A lysine on one helix of the target, a hydrogenase expression/formation protein from Gammaproteobacteria, placed a positive charge beside a largely nonpolar surface. A 94-residue minibinder was modelled with its strands across that surface. Every structure and binding effect described here came from computational prediction, not experiment.

Target sequence: MNDDIPMDRLATLLARLVKHHGLPLLDETGVEVFAAASGVNLLFFPEDPERVPESWDVAAILPELLKGLPESCRVGVVPPANGRLLRERYGFKRWPALVFLRDGGYLGAIEGMKDWAVFLAEARQILSRPASRPPLNLNIPVAGDSPACH

Starting binder: SLREEVKKVMVEVLEEYAKKFGLPPLDKVKGFEFEEVEPYYIALLKLNDVSFLMQLSKDGEVLAVSSQDDRYAKALQAAKPVLQEKLKEIIKNQ

Co-folded model of the target and the binder:
Amino acid sequence: MNDDIPMDRLATLLARLVKHHGLPLLDETGVEVFAAASGVNLLFFPEDPERVPESWDVAAILPELLKGLPESCRVGVVPPANGRLLRERYGFKRWPALVFLRDGGYLGAIEGMKDWAVFLAEARQILSRPASRPPLNLNIPVAGDSPACH
Amino acid sequence: SLREEVKKVMVEVLEEYAKKFGLPPLDKVKGFEFEEVEPYYIALLKLNDVSFLMQLSKDGEVLAVSSQDDRYAKALQAAKPVLQEKLKEIIKNQ
């Protein structure tokens, strides 16, 4: 008896991101830790590629994007079920989304897929911004009041 | 084998937590994939019509859990520490 079923398209996408790019998967708890870390941290929010095929496109460009950015970035992948719970926290409305954070502060987001040159230019522009206040739903004192850094 | 022990733990805990949360039963294993993808293990388990994903560290920490069916999301988050406790013990014993 064959006890293995072929993975669906979403599972294939997530497995590829982990296997080929070494990117961690982040659930809600993982996002809290990842997003608060020092340095430039990106959260990738894919959607089911059967419904939103652009998720394949953004996933495919991530390694080349990271090479084209002016600084080292870490990327974590938020599976769609977990991302639906976090969407309002990070203020994006369209899927897939790539959210840019620096030292726990929000820089901006790219929503959907665009021509490569536009995507890269937007990413570089976002990285040039000063760290902004946390996403709109944060009344959490940790991000703004804590003397701890990193 | 580690693969079979991980499968057994996932099935046991997810079946238990589906019951605890009054959700449709998870009692039929339809597929299981377990891969070492440095620096992680990735497990994909299909129970009945619901797919589950779990990412493990080599130490047995459960780094992420995800369900493709949102009805199981709360049960899965509640199950995460129990999964971790059992998987850490398995990995220690090799």
């Amino acid at each position: 008896m064959n006890d293995d079923i072929p993975m669906d398209r979403l599972a294939t996408l997530l497995a590829r991101l982990v296997k080929h790019h070494g990117l961690p998967l982040l659930d809600e708890t993982g996002v809290e830790v990842f997003a608060a870390a020092s340095g430039v941290n990106l959260l990738f929010f894919p959607e089911d590629p059967e419904r939103v095929p652009e998720s394949w496109d953004v996933a495919a460009i991530l390694p080349e994007l990271l090479k084209g950015l002016p600084e080292s970035c870490r990327v974590g992948v938020v599976p769609p079920a977990n991302g639906r719970l976090l969407r309002e926290r990070y203020g994006f409305k369209r899927w897939p989304a790539l959210v840019f954070l620096r030292d726990g502060g929000y820089l901006g987001a790219i929503e959907g897929m665009k021509d490569w040159a536009v995507f890269l230019a937007e990413a570089r522009q976002i990285l040039s911004r000063p760290a902004s206040r946390p996403p709109l739903n944060l009344n959490i004192p940790v991000a703004g009041d804590s003397p701890a850094c990193h | 084998s580690l693969r079979e022990e991980v499968k057994k733990v996932m099935v046991e805990v997810l079946e238990e937590y589906a019951k605890k949360f009054g959700l449709p039963p998870l009692d039929k294993v339809k597929g299981f994939e377990f891969e070492e993808v440095e620096p992680y293990y990735i497990a994909l388990l299909k129970l009945n019509d619901v797919s589950f994903l779990m990412q493990l560290s080599k130490d047995g920490e459960v780094l992420a859990v995800s369900s493709q069916d949102d009805r199981y999301a709360k049960a899965l988050q509640a199950a995460k520490p129990v999964l971790q406790e059992k998987l850490k013990e398995i990995i220690k014993n090799q």

That lysine, target Lys19, initially formed a salt bridge with binder Glu35, while the binder's strands covered target Met7, Leu14, Val18 and Leu25. Each candidate carried mutations in the binder and was compared with the parent sequence, the best design up to that point.

## Candidate 1: positions 66 and 77

Serine 66 to threonine, on strand 4, accompanied glutamine 77 to lysine, on helix 2. The serine had touched target Pro79 and hydrogen-bonded to Asn82; the glutamine had hydrogen-bonded to target Glu28. Predicted binding improved, and both mutations were kept. Thr66 still met Pro79, but those hydrogen bonds disappeared. Packing shifted elsewhere, leaving the source of the gain unclear.

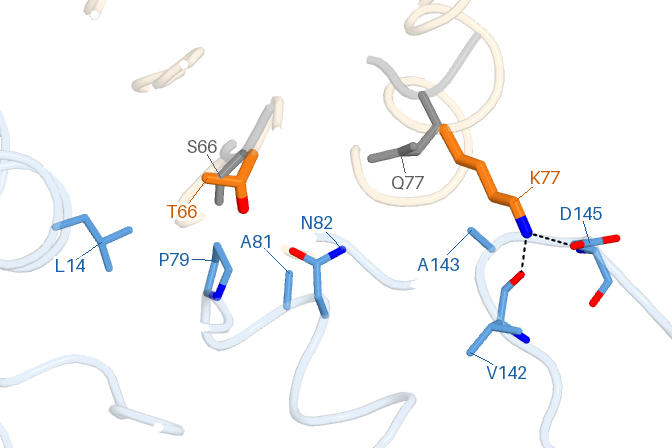
Serine 66 to threonine and glutamine 77 to lysine near target Pro79 and Asn82, with old side chains gray, new ones orange and target residues blue. Here and below, any dashes link polar atoms that lie close in one sampled model; a bond that most other predictions lack is treated as absent in the text.

## Candidate 2: positions 66 and 74

Threonine 66 to valine altered the side chain against target Pro79, while lysine 74 to aspartate changed a helix 2 residue without stable target contacts. Predicted binding was reduced, and the parent stayed. Val66 still touched Pro79, and Asp74 found no partner. Either the lost hydroxyl or the reversed charge could have been responsible.

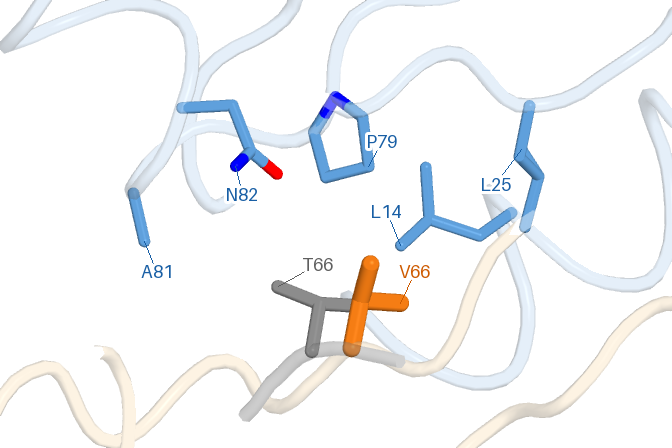
Threonine 66 to valine near target Pro79, Ala81 and Asn82.

## Candidate 3: positions 73 and 82

Alanine 73 to asparagine and valine 82 to isoleucine changed helix 2 residues that had no lasting contact with the target. The pair improved predicted binding and was carried forward. Asn73 only grazed target Ala81, and Ile82 stayed clear, so contacts explained little.

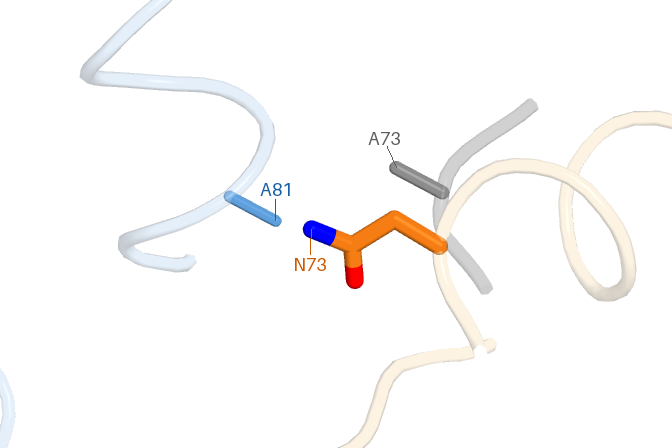
Alanine 73 to asparagine beside target Ala81.

## Candidate 4: positions 32 and 68

Phenylalanine 32 to aspartate, on strand 1, was combined with glutamine 68 to methionine, in a loop. Only the glutamine had consistently touched the target, at Asp8 and Leu10. With predicted binding reduced, neither was kept. Met68 additionally reached target Ala11 and Leu14, but binder Ile42 and Leu53 lost packing on the target helix. The methionine may have displaced useful contacts, although Asp32 could also have contributed.

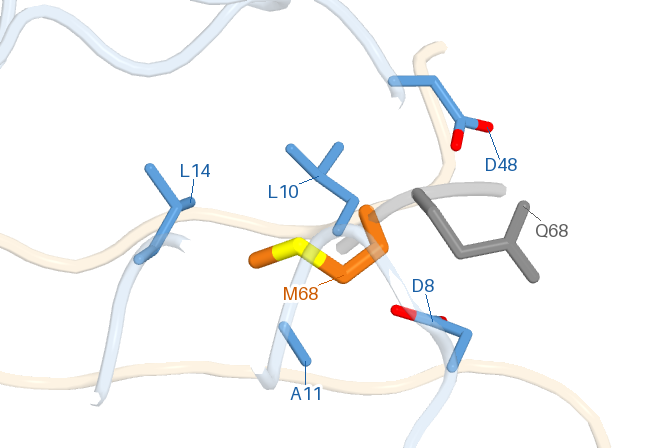
Glutamine 68 to methionine near target Asp8, Leu10, Ala11 and Leu14.

## Candidate 5: position 33

Glutamate 33 to lysine reversed a charge on strand 1 that by then formed a salt bridge with target Lys19. Predicted binding was reduced, so the glutamate remained. Lys33 merely brushed target Asp4. A positive side chain was probably a poor neighbor for Lys19.

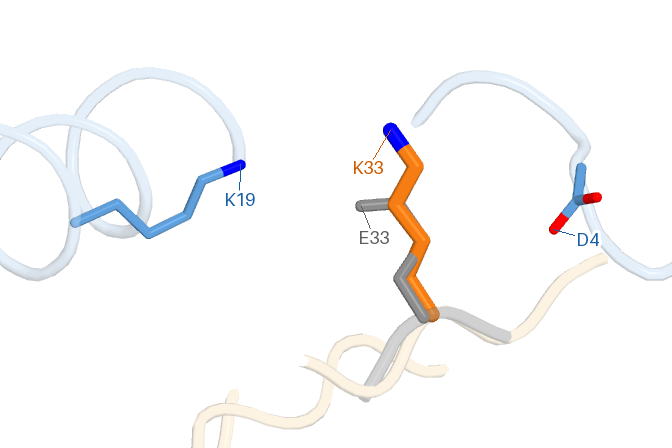
Glutamate 33 to lysine with target Asp4 and Lys19.

## Candidate 6: position 57

Serine 57 to threonine added a methyl group to a loop residue with no persistent target contact. Predicted binding improved, and the mutation entered the parent sequence. Thr57 did not engage the target either, so the interface offered no explanation.

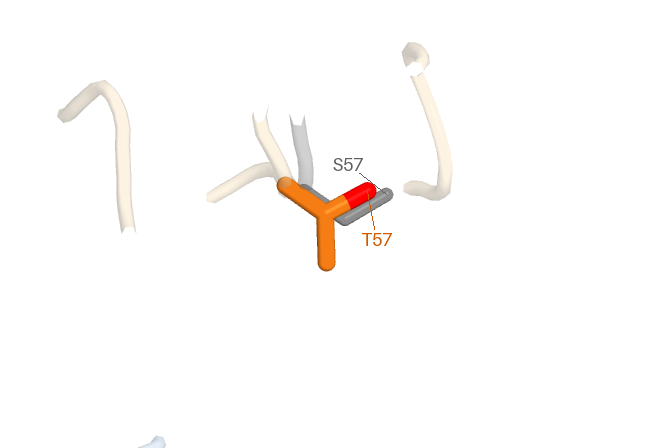
Serine 57 to threonine, with no target residue near enough to show.

## Candidate 7: positions 55 and 80

Glutamine 55 to tyrosine was paired with lysine 80 to tyrosine. The glutamine, on strand 3, had rested against target Val18, Pro24 and Leu25 and hydrogen-bonded to the backbone of Leu23 and Leu25. The lysine, on helix 2, had formed a salt bridge with target Asp27.

Predicted binding was greatly reduced, and the candidate was discarded. The model could no longer place the binder reliably. A bulky ring probably could not reproduce the amide's backbone bonds, though losing the charge at position 80 may also have mattered.

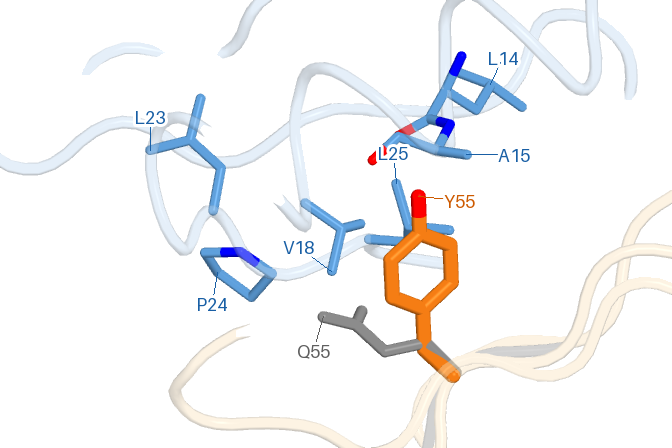
Glutamine 55 to tyrosine, overlaid on the parent's pose, near target Val18, Leu23, Pro24 and Leu25.

## Candidate 8: positions 9, 17, 61 and 68

Valine 9 to alanine and tyrosine 17 to methionine, on helix 1, joined two loop mutations, glutamate 61 to threonine and glutamine 68 to arginine. Only Gln68 had maintained target contacts, with Asp8 and Leu10.

Predicted binding improved, and all four were retained. Arg68 preserved that packing and added salt bridges to target Asp48 and Glu50, while the others stayed off the interface. Charge pairing was a plausible cause, but this candidate did not isolate it.

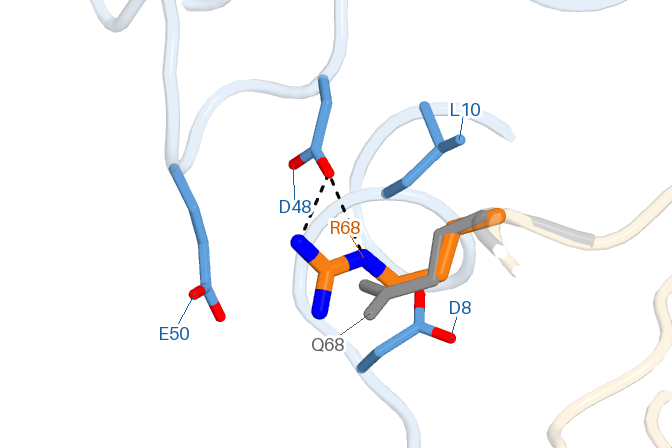
Glutamine 68 to arginine among target Asp8, Leu10, Asp48 and Glu50.

## Candidate 9: positions 32, 37, 40 and 63

The strand mutations here were phenylalanine 32 to asparagine, valine 37 to isoleucine, tyrosine 40 to glutamate and leucine 63 to valine. Val37 had lain against target Lys19, and Tyr40 against Pro24. Phe32 had lightly touched target Ile5, as Leu63 had Pro24, Leu25 and Asp27.

Predicted binding was sharply reduced, and the parent stayed. No dependable arrangement of the complex emerged. Exchanging a ring for a charge beside Pro24 was one possible cause among several.

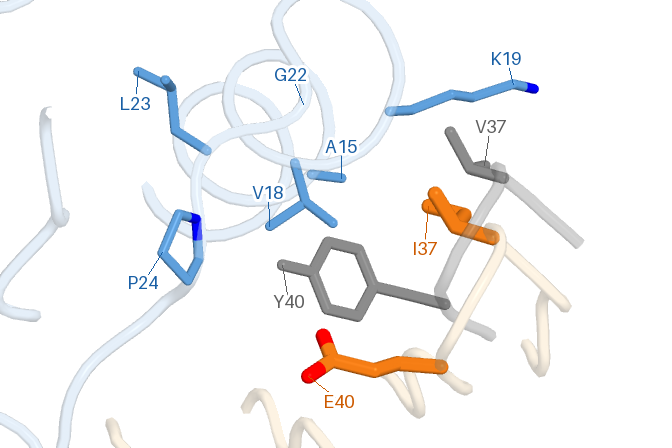
Valine 37 to isoleucine and tyrosine 40 to glutamate near target Lys19 and Pro24.

## Candidate 10: positions 37 and 68

Valine 37 to proline, beside target Lys19, came with arginine 68 to lysine, at the salt bridges to target Asp48 and Glu50. Predicted binding was essentially unchanged, and the parent was retained. Both replacements reproduced the old contacts, suggesting that either positive side chain suited position 68. Binder Glu33 lost its bridge to Lys19 without evident cost.

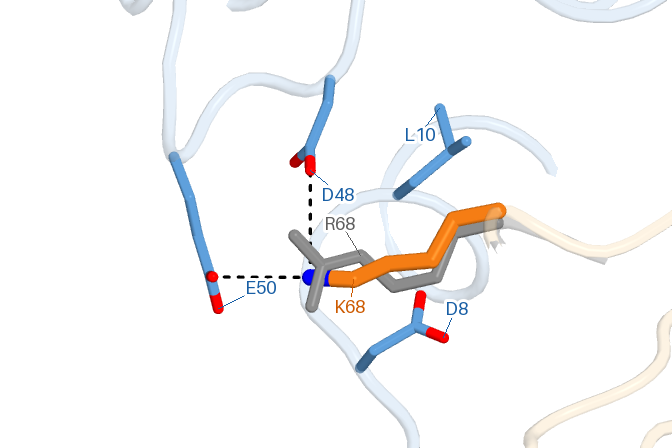
Arginine 68 to lysine with target Asp48 and Glu50.

## Candidate 11: positions 33 and 68

Glutamate 33 to lysine and arginine 68 to glutamate reversed charges that had paired with target Lys19 and with target Asp48 and Glu50, respectively. A large reduction in predicted binding ruled the candidate out. Those salt bridges vanished, and Glu68 sat close to the like charge of target Asp8. Repulsion there probably compounded the penalty already seen with Lys33.

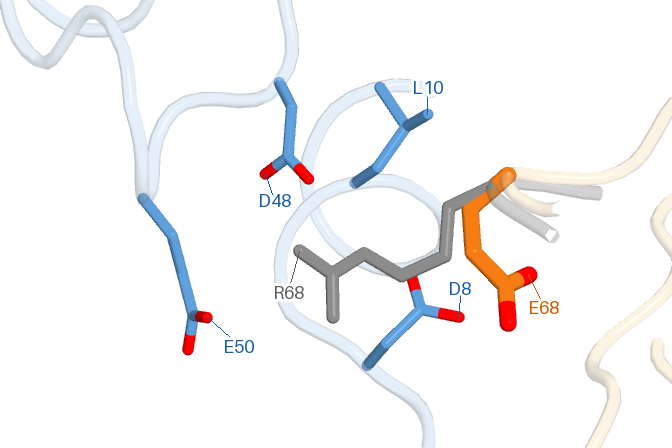
Arginine 68 to glutamate near target Asp8, Asp48 and Glu50.

## Candidate 12: position 35

Glutamate 35 to aspartate shortened a strand 1 side chain that both touched target Lys19 and paired with its charge. Predicted binding was about the same, so the parent stood. Asp35 kept these interactions, perhaps because the flexible lysine could accommodate the shorter acid.

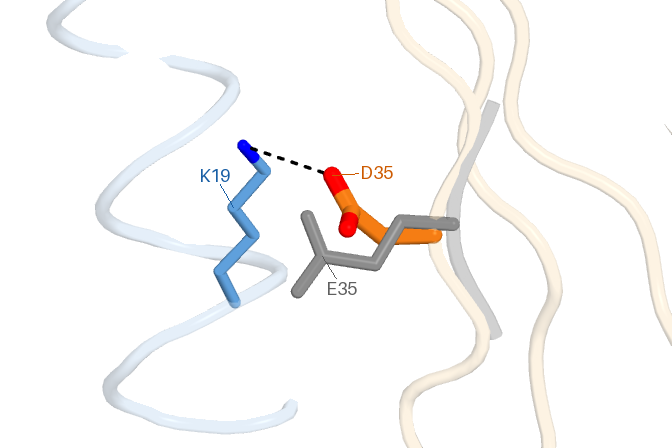
Glutamate 35 to aspartate beside target Lys19.

## Candidate 13: position 40

Tyrosine 40 to leucine replaced the strand 2 ring lying against target Pro24. This alone greatly reduced predicted binding and was not adopted. Leu40 made no lasting target contact, and packing on target Met7, Ala11 and Ala15 also thinned. Aromatic faces stack well on proline, and leucine apparently lacked the necessary reach or shape.

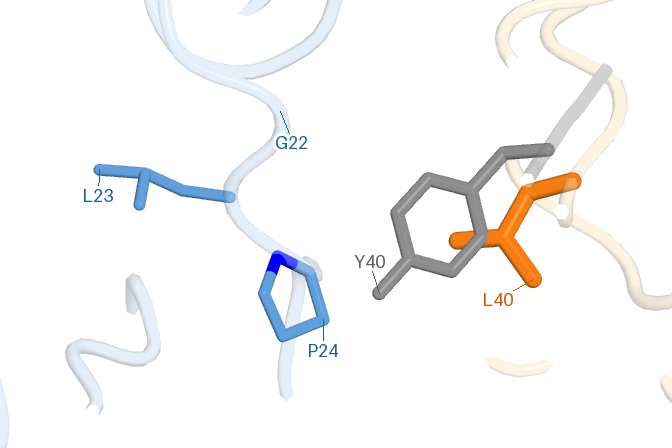
Tyrosine 40 to leucine near target Gly22, Leu23 and Pro24.

## Candidate 14: positions 32, 42, 46 and 53

Phenylalanine 32 to asparagine was combined with isoleucine 42 to valine, lysine 46 to glutamate and leucine 53 to tyrosine. Phe32 had skimmed target Ile5. On strand 2, Ile42 had covered target Ala15, Val18 and Lys19, while Lys46 touched Met7 and hydrogen-bonded to the Pro6 backbone. Leu53, on strand 3, had met target Ala11, Leu14 and Ala15.

Predicted binding was strongly reduced, and none was kept. Asn32 and Glu46 lacked stable contacts, Val42 retained only Val18, and Tyr53 lost Ala15. A poorer fit along the target helix seemed likely, though no single mutation could be blamed.

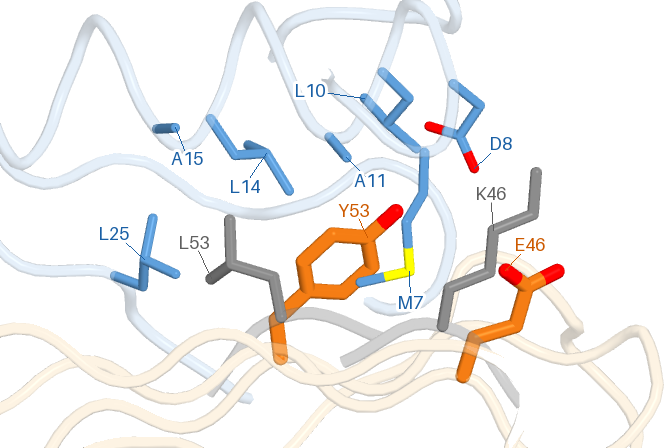
Leucine 53 to tyrosine and lysine 46 to glutamate near target Met7, Ala11, Leu14 and Ala15.

## Candidate 15: position 68

Arginine 68 to methionine neutralized the side chain that touched target Asp8 and Leu10 and bridged to Asp48 and Glu50. Predicted binding was much reduced, and arginine stayed. Met68 kept the packing and reached target Ala11 but could form no salt bridges. Because lysine had been tolerated, positive charge appeared to be the important property.

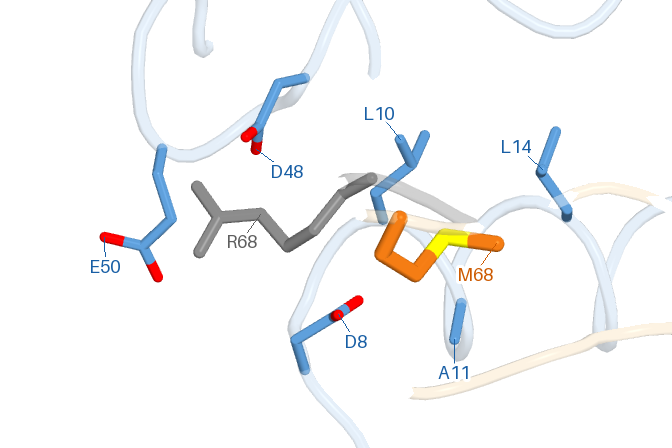
Arginine 68 to methionine near target Leu10, Ala11, Asp48 and Glu50.

## Candidate 16: positions 44 and 80

Leucine 44 to asparagine changed a strand 2 residue resting on target Met7 and Ala15, and lysine 80 to alanine removed the partner of target Asp27. Predicted binding was severely reduced, leaving the parent in place. The binder's position became uncertain. A polar amide on a nonpolar patch, the missing salt bridge, or both could have been responsible.

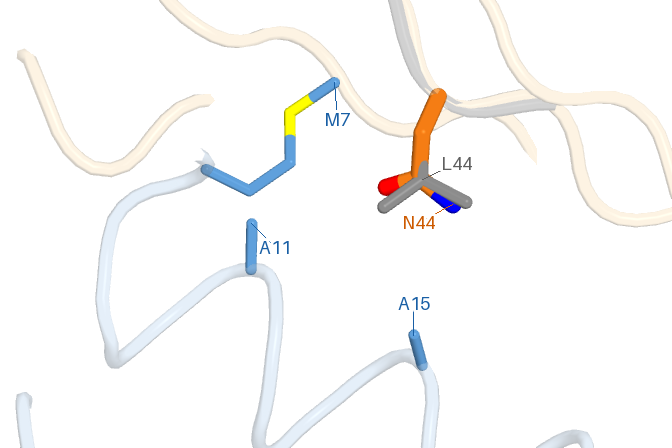
Leucine 44 to asparagine, overlaid on the parent's pose, near target Met7, Ala11 and Ala15.

## What the predictions favored

Candidate 8, which inherited the mutations of candidates 1, 3 and 6, was the best design overall. Its interface was modelled with confidence, and its predicted binding was greatly improved over the start.

Final binder: SLREEVKKAMVEVLEEMAKKFGLPPLDKVKGFEFEEVEPYYIALLKLNDVSFLMQLTKDGTVLAVTSRDDRYNKALKAAKPILQEKLKEIIKNQ

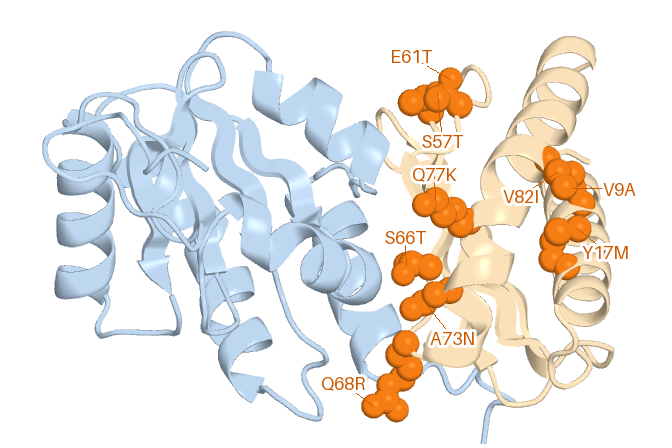
The whole final complex, with the target pale blue, the binder pale orange and side chains that differ from the start as orange spheres.

The predictions most clearly favored arginine or lysine at binder position 68, facing target Asp48 and Glu50, and tyrosine at 40, against target Pro24. Near target Lys19, they preferred glutamate to lysine at 33 and accepted either acid at 35.

The favored interface also placed aliphatic Ile42, Leu44 and Leu53 on the target helix, Gln55 and Lys46 against exposed target backbone, and Lys80 beside target Asp27, though these were only ever mutated in combination. Binder Ala64, Thr66 and Asp70 met target Leu25, Pro79 and Arg84, respectively.

The predictions argued against methionine or an acid at 68, a positive charge at 33 and loss of the ring at 40. Less certainly, they disfavored extra bulk at 53 or 55, a polar side chain at 44 and loss of the charge at 80.